Researcher: A tryptophan on one helix stands out at this site, among charged, aliphatic and other aromatic side chains. The target is a bacterial HTH merR-type domain-containing protein, and the binder is a nanobody, numbered sequentially rather than by an antibody scheme.

Target: MHVQNYTPGEILEKVGKGLNRDKLAYFVREGYLQPQKVQRGGQVYKYYLESDLWILDRAMMYMEKYQTRPRAAFERARQEFQQTELKLE

Starting binder: QVQLQESGGGLVQAGGSLRLSCAASGITSAGDPWAWYRQTPGKQRERIAIIASADIARYVDSVKGRFTISRDDAKNTMYLQMNSLIPEDTAVYYCNLLRPQRYGETTFWGRGTQVTVSS

In silico complex, binder last:
């Protein structure tokens, strides 16, 4: 079993919806996403979990479909994610 | 009235493949997550795959690498490609559409389709 991690480039490709590096950086700076940071050879690399990818995709959908402001869109996406993880308990 | 209709189930030998489909009517599914669940007798229904938009999907470990969930929003349809089937995959498979609402969500379920994997 492997936990899938995604680079920023992979996130941009998979999510689409006009997402670019500036928007992604903005979301990270505001704390809406908290990627893993790995220092390697004096450089800091960012990696995203499958949950981050899902949450980001859903937040972008809420922003597009319902005109939801970014903070509310991510809060809603996280709530949705948690609901789908706990639904069978 | 919203209806989800599964198709593609049946009997298959171990190692074989099946492709399940779920078509929605009475609702537009674009932008809403779809999921496949399965249930064996005497056990709780379990979610095995969920897909958000495009190809952003999550799987339980037992099917990861063997099953692929996909969607075609133009046809209002979700799919599950099941490869390398084993007898433990024998179950009733249900499709599920999760419609977000202002204060929670509405869920829709299909009637299920039987998949039987013989050894």
């Amino acid at each position: 079993m492997h936990v899938q991690n995604y680079t920023p480039g992979e996130i941009l490709e998979k999510v689409g919806k006009g997402l670019n590096r500036d928007k992604l950086a903005y979301f990270v700076r505001e704390g809406y996403l908290q990627p893993q940071k790995v220092q390697r050879g004096g450089q800091v690399y960012k990696y995203y979990l499958e949950s981050d990818l899902w949450i980001l995709d859903r937040a972008m959908m809420y922003m597009e479909k319902y005109q939801t402001r970014p903070r509310a869109a991510f809060e809603r996406a996280r709530q949705e994610f948690q609901q789908t993880e706990l639904k069978l308990e | 009235q919203v209806q989800l209709q599964e198709s593609g189930g049946g009997l298959v030998q171990a190692g074989g493949s099946l492709r399940l489909s779920c078509a929605a009517s009475g609702i537009t599914s674009a932008g809403d997550p779809w999921a496949w669940y399965r249930q064996t007798p005497g056990k709780q229904r379990e979610r095995i795959a969920i897909i958000a938009s495009a190809d952003i999907a999550r799987y339980v470990d037992s099917v990861k690498g063997r099953f692929t969930i996909s969607r075609d929003d133009a046809k209002n349809t979700m799919y599950l490609q099941m490869n390398s089937l084993i007898p433990e995959d024998t179950a009733v498979y249900y499709c599920n559409l999760l419609r977000p609402q202002r204060y929670g969500e509405t869920t829709f379920w299909g009637r299920g389709t039987q998949v039987t994997v013989s050894s």

Modeller: That tryptophan is the target's Trp54, initially contacted by the binder's CDR2. Nothing here is measured in a lab: the structures and the effect of every edit are computed predictions.

Researcher: Is G31D+P33L, in CDR1, worth pursuing for binding?

Modeller: Yes, it is predicted to bind better and becomes the working design. Binder Asp31 keeps glycine's backbone hydrogen bond to target Arg58, adding contact with Met61 and a salt bridge to Lys65. Where proline met only target Arg58, Leu33 also reaches Trp54 and Glu80. Either the charge pairing or the broader packing could be responsible.

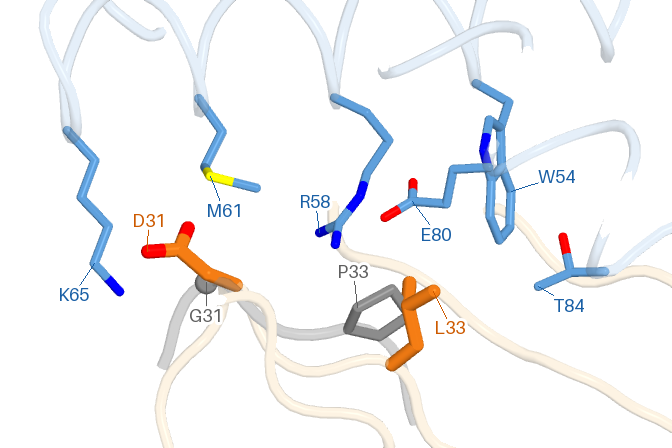
G31D+P33L near target Trp54, Arg58, Met61 and Lys65, with old side chains gray, new ones orange and target residues blue. These views use one predicted model apiece and draw its polar contacts as dashes; the description keeps to bonds found in a majority of the models.

Researcher: What is the expected binding outcome of R58M, in CDR2?

Modeller: Probably unchanged, so it isn't kept. The binder's Arg58 lies against target Trp54 and Phe81 and hydrogen-bonds to Thr84. Methionine keeps only the aromatic contacts, while binder Lys64 gains a salt bridge to target Glu50. A long, flexible side chain seems an adequate substitute.

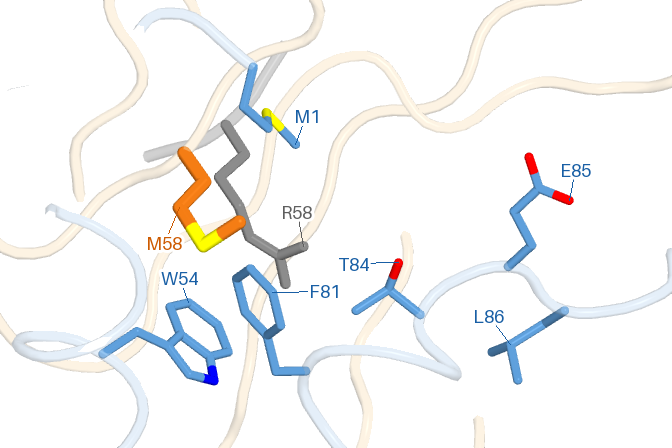
R58M beside target Trp54, Phe81 and Thr84.

Researcher: Does R58E+G104R bind better than the working design?

Modeller: No, it is predicted to be far poorer, with no reliable placement on the target. Glutamate reverses the binder's charge near acidic target Glu50, and arginine adds bulk and positive charge where CDR3's Gly104 backbone bonds to target Arg76. Either could be disruptive.

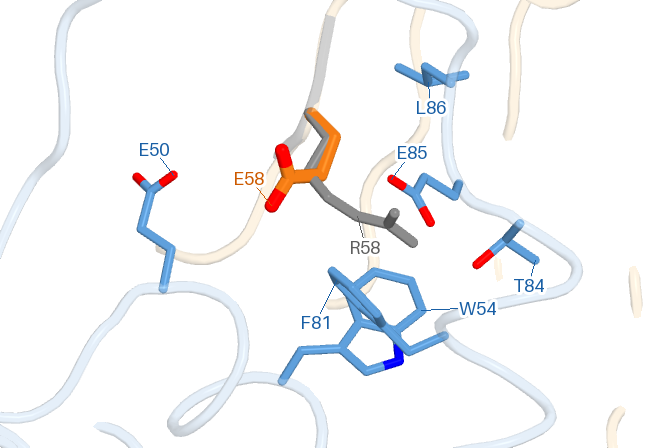
R58E laid onto the earlier design's pose, near target Glu50, Trp54 and Phe81.

Researcher: Is S53G, in CDR2, worth pursuing?

Modeller: Not for binding, which is predicted to stay about the same. Glycine gives up serine's hydrogen bond to target Asp57, so that bond appears dispensable. The working design stays.

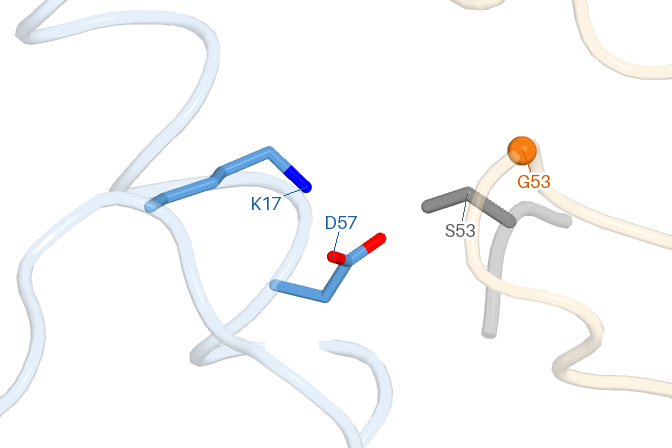
S53G near target Lys17 and Asp57.

Researcher: What should I expect from P100I, in CDR3?

Modeller: Probably improved binding, and it joins the working design. Proline touches target Met61 and Tyr62, with a backbone hydrogen bond to Tyr66. Isoleucine keeps only Tyr62, although binder Arg58 now also meets target Glu50. These contacts don't readily explain the gain.

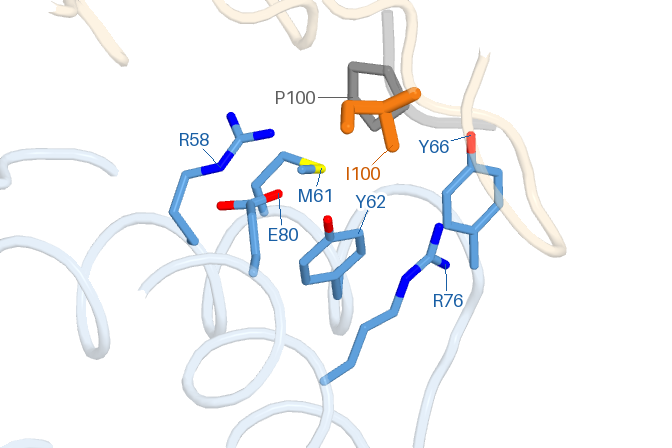
P100I among target Met61, Tyr62 and Tyr66.

Researcher: Does L98R, also in CDR3, make a better binder?

Modeller: No, a poorer one in the prediction. Leucine only grazes target Thr84. Arginine hydrogen-bonds to target Gln83, but binder Arg58 loses target Glu50. A new bond at the edge may not repay a disturbance elsewhere.

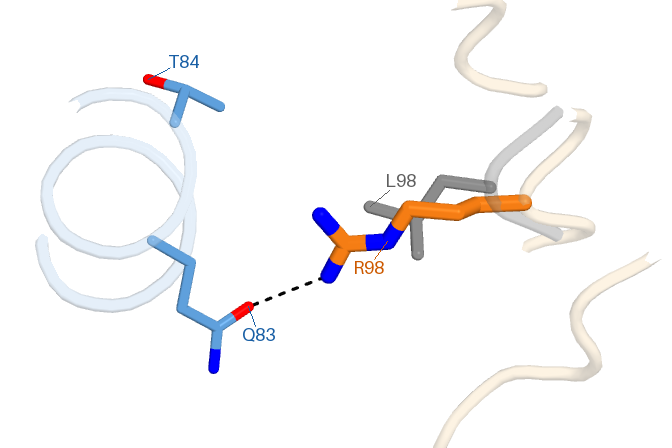
L98R near target Gln83 and Thr84.

Researcher: Is I51V+I56Q+L98N worth pursuing?

Modeller: No, predicted binding is far worse, and the binder shifts. CDR2's Ile56 covers target Val15, Leu53, Trp54 and Asp57, whereas glutamine retains only Leu53. Binder Val51 and Asn98 lose faint contacts with target Trp54 and Thr84, respectively. A polar amide on a largely hydrophobic patch is a plausible cause, though it isn't tested alone.

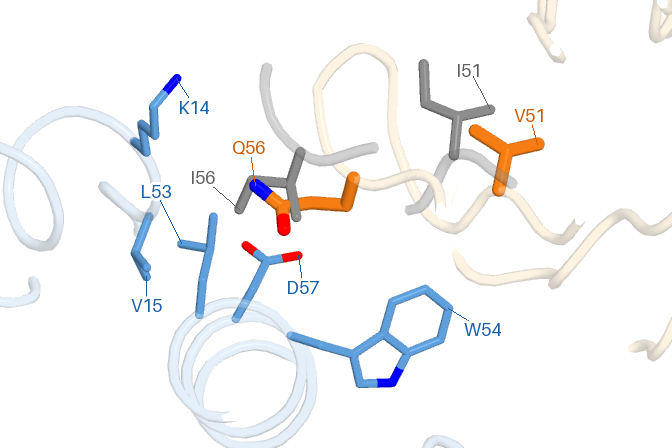
I51V and I56Q near target Val15, Leu53, Trp54 and Asp57.

Researcher: What is the expected outcome of D55A+R102T+E105R?

Modeller: Probably much diminished binding, with a shifted pose. CDR3's Arg102 rests against target Tyr66 and hydrogen-bonds with it and Arg76; threonine holds none of this. Binder positions 55 and 105 remain marginal, near target Lys14 and Gln83. Losing Arg102's attachment is the likeliest explanation, but the edits can't be separated.

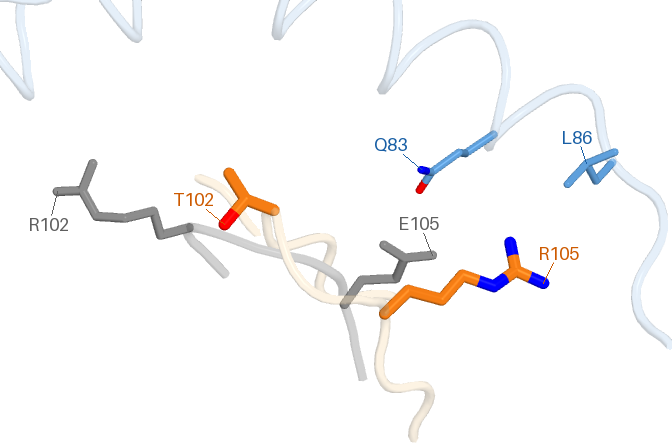
R102T and E105R near target Gln83 and Leu86, with the old binder laid onto the new pose.

Researcher: Does A30I+L98R beat the working design?

Modeller: No, it is modelled as a poorer binder. CDR1 position 30 makes no lasting contact with either side chain, and Arg98 merely brushes target Gln83 and Thr84. Binder Ser53 gains hydrogen bonds to target Lys17 and Asp57, but binder Arg58 again loses target Glu50, echoing L98R alone.

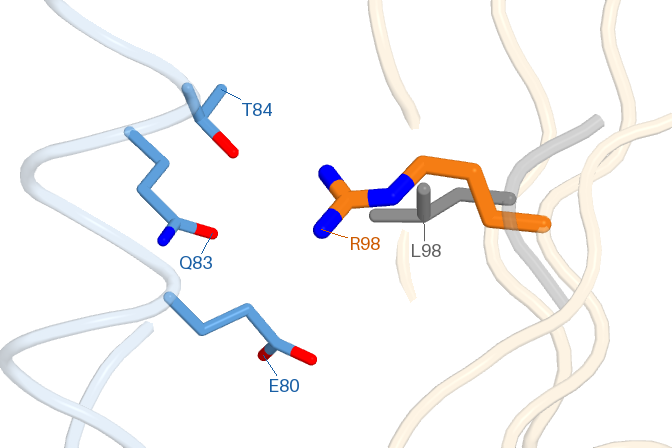
L98R near target Glu80, Gln83 and Thr84.

Researcher: Is I50S, in CDR2, worth pursuing?

Modeller: No, it is predicted to bind far worse. Isoleucine nestles against target Trp54 and Thr84, and small, polar serine holds neither. Binder Arg58 also loses its contact with target Glu50 and a hydrogen bond to Thr84. This single edit suggests that hydrophobic bulk here supports the neighbouring contacts too.

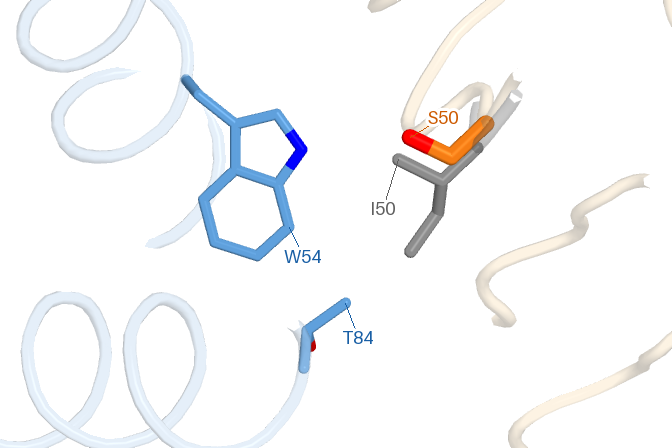
I50S beside target Trp54 and Thr84.

Researcher: What do you expect of I56V+Y103H+E105A?

Modeller: Probably improved binding, and the working design takes all three. Binder Val56 lets go of target Val15 but keeps Leu53, Trp54 and Asp57. In CDR3, His103 skims target Arg76 as tyrosine did, and Ala105 drops a faint contact with target Gln83. Valine preserves the branched, hydrophobic character, but the contacts don't reveal where the gain comes from.

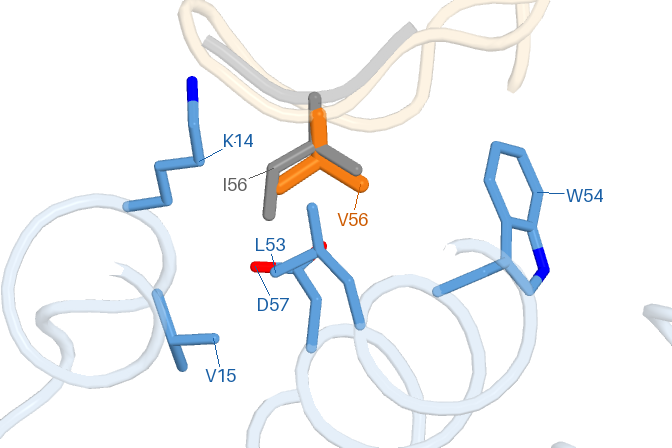
I56V near target Val15, Leu53, Trp54 and Asp57.

Researcher: Is A52I+V56M+R102Y a better binder?

Modeller: No, it is predicted to be far poorer, and no dependable complex emerges. Binder Ala52 and Val56 both sit against target Trp54, so enlarging them may crowd its ring. Tyrosine also replaces the arginine bonded to target Tyr66 and Arg76, leaving the cause open.

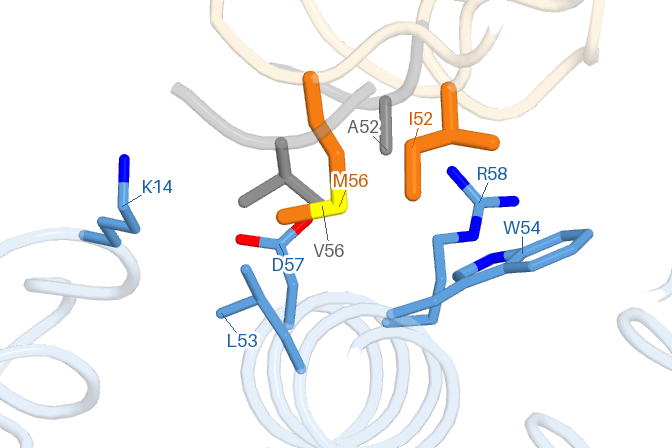
A52I and V56M around target Leu53, Trp54 and Asp57.

Researcher: Is A52P+Y59K, both in CDR2, worth pursuing?

Modeller: No, computed binding is far worse. Proline still meets target Trp54, while lysine loses tyrosine's light touch on target Leu86. Binder Arg58 loses target Glu50 and a hydrogen bond to Thr84, and binder Asp61 leaves target Met1. Either edit might distort CDR2.

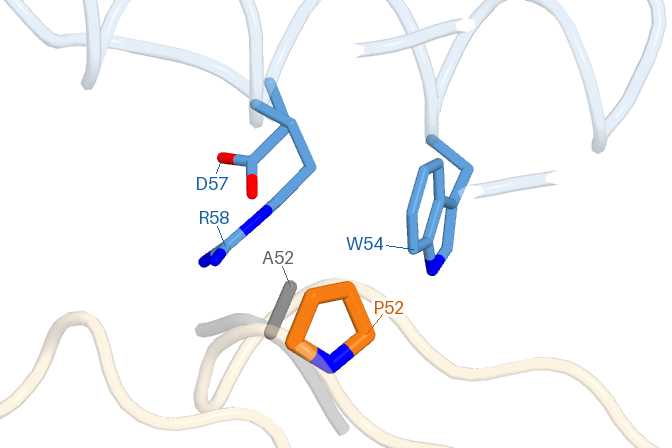
A52P near target Trp54, Asp57 and Arg58.

Researcher: What is the expected outcome of L33I+I51M+R58P?

Modeller: Probably much diminished binding, and the pose moves. Binder Ile33 keeps leucine's partners and adds target Thr84, while Met51 stays at the fringe of target Trp54. Binder Pro58 retains target Glu50 and Trp54 but loses Phe81 and the Thr84 hydrogen bonds. Proline's short reach and constrained backbone make it a suspect, though not an isolated one.

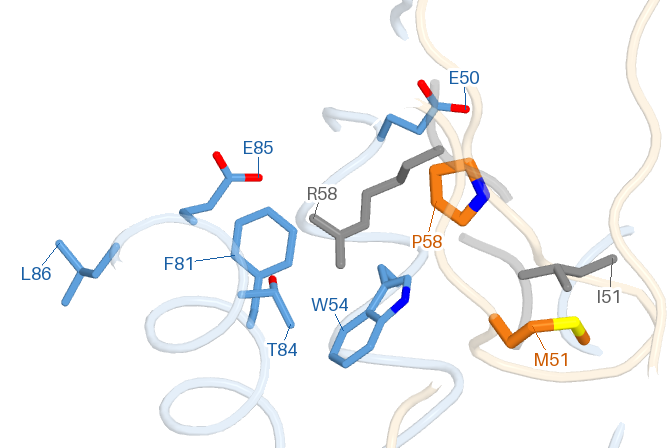
I51M and R58P near target Glu50, Trp54, Phe81 and Thr84.

Researcher: Does L33D+D55G+R102Y bind better than the working design?

Modeller: No, far more poorly in the prediction, and from a shifted position. Binder Asp33 forms a salt bridge with target Arg58 but gives up Trp54 and Glu80, and Gly55 loses target Lys14. Tyr102 keeps contact with target Tyr66 and a backbone bond to Arg76, but no hydrogen bonds to Tyr66. Binder Asp31 also loses its salt bridge to target Lys65. The new charge pair apparently can't offset these losses.

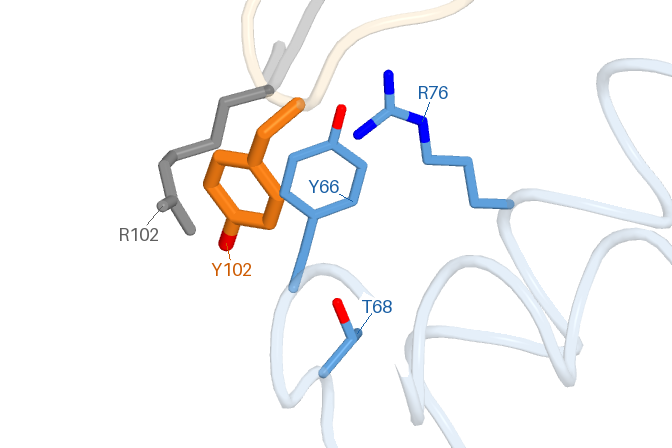
R102Y near target Tyr66, Thr68 and Arg76.

Researcher: Is D31E+A57F+R58E worth pursuing?

Modeller: No, predicted binding is far worse, with no trustworthy pose. Glutamate lengthens the binder side chain paired with target Lys65, phenylalanine adds bulk near target Glu50, and binder Glu58 brings a negative charge toward that same acid. Repulsion would fit both designs containing R58E, but each carries other edits.

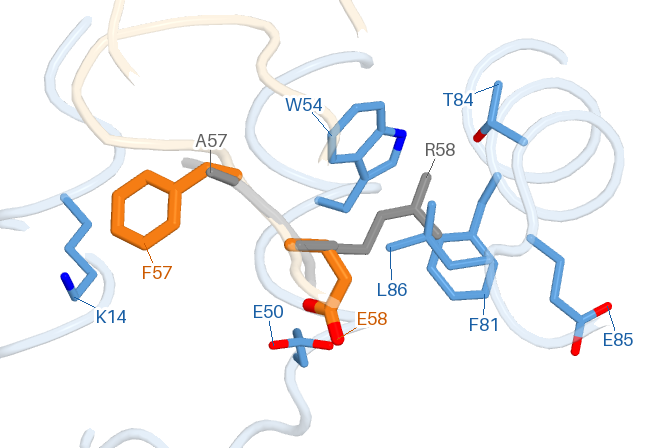
A57F and R58E laid onto the earlier design's pose, near target Glu50, Trp54 and Phe81.

Researcher: What should I expect from L33F+S53R+R58L?

Modeller: Probably much diminished binding. Binder Arg53 reaches further than serine, touching target Met61 and forming salt bridges with Asp57 and Glu64. However, binder Phe33 loses target Glu80, and Leu58 can't hydrogen-bond to target Thr84. The framework's Arg47 also loses target Leu86 and its bond to the Thr84 backbone. The loosening around Thr84 may outweigh the added salt bridges.

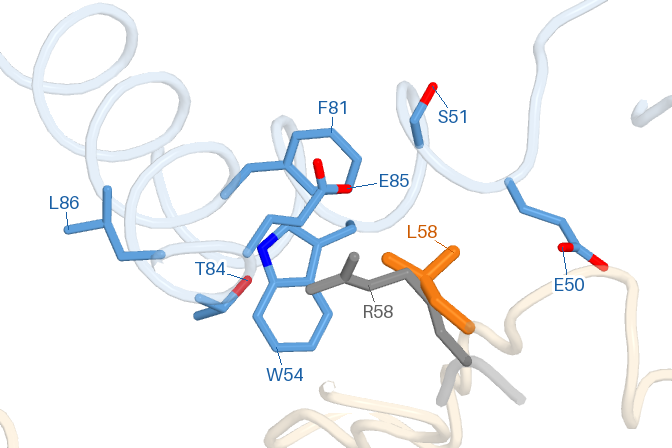
R58L near target Glu50, Trp54, Phe81 and Thr84.

Researcher: Does R58I alone make a better binder?

Modeller: No, it is predicted to be poorer. Isoleucine keeps target Trp54 and Phe81 but loses Glu50 and the Thr84 hydrogen bonds, while binder Lys64 pairs with target Glu50. Methionine has much the same contacts at no apparent cost, so the lost bonds aren't a full explanation. Branching may fit less well, or the updated working design may depend more on arginine.

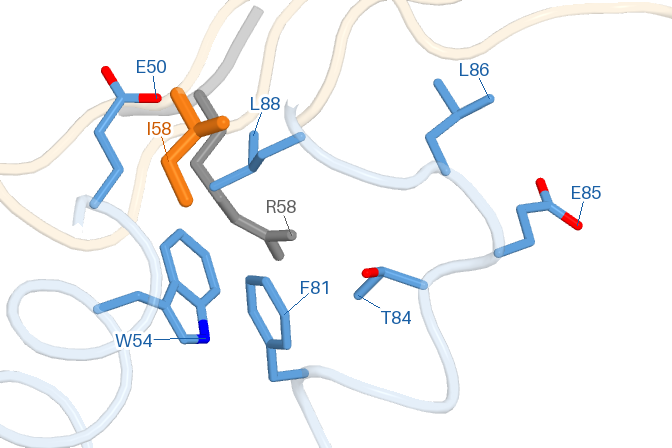
R58I near target Glu50, Trp54, Phe81 and Thr84.

Researcher: Is A52M+G104Q worth pursuing?

Modeller: No, it is expected to bind far worse. Binder Met52 reaches beyond target Trp54 to Leu53 and Arg58, but binder Val56 loses Trp54, which suggests crowding. Gln104 also lacks glycine's backbone hydrogen bond to target Arg76. Both changes could contribute.

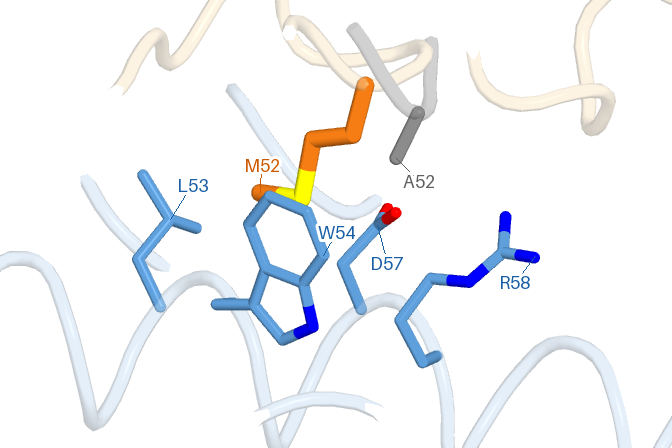
A52M among target Leu53, Trp54, Asp57 and Arg58.

Researcher: Which design is best overall?

Modeller: The one carrying G31D+P33L+I56V+P100I+Y103H+E105A. It is predicted to bind far better than the starting nanobody, with moderate confidence in the modelled interface.

Final binder: QVQLQESGGGLVQAGGSLRLSCAASGITSADDLWAWYRQTPGKQRERIAIIASADVARYVDSVKGRFTISRDDAKNTMYLQMNSLIPEDTAVYYCNLLRIQRHGATTFWGRGTQVTVSS

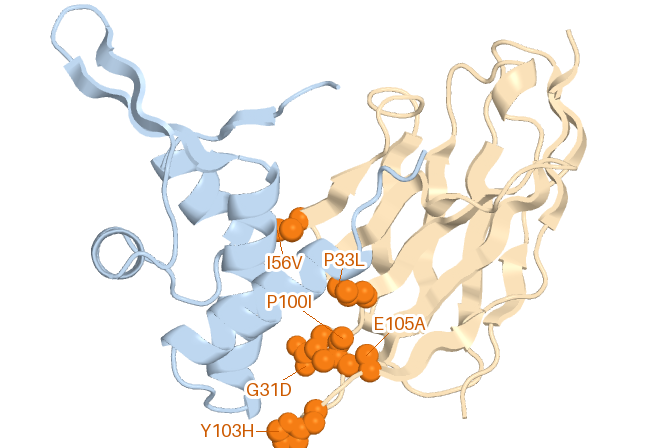
The whole final complex, with the target pale blue, the binder pale orange and side chains that differ from the start as orange spheres.

Researcher: What does this target want from a binder?

Modeller: The predictions favor close hydrophobic packing around target Trp54, supplied by the binder's Leu33, Ile50, a small Ala52 and a branched Val56. The evidence is clearest for Ile50. Binder position 58 favors arginine, which lies along target Trp54 and Phe81 and bonds to Thr84, though methionine is tolerated in an earlier design.

Around that core, the favored design pairs binder Asp31 with target Lys65 and sets Ile100 against target Tyr62. Binder Arg102 holds target Tyr66, the backbones of Gln101, Arg102 and Gly104 bond to target Arg76, and framework Arg47 bonds to the backbone of target Thr84 and Glu85.

On the binder, the predictions argue against serine at 50, isoleucine at 58 and arginine at 98. Less certainly, since these come with other edits, they disfavor polar residues at 33 or 56, larger ones at 52, glutamate or proline at 58, and replacing Arg102 or Gly104. Added salt bridges or hydrogen bonds are no guarantee of better predicted binding when existing contacts are lost.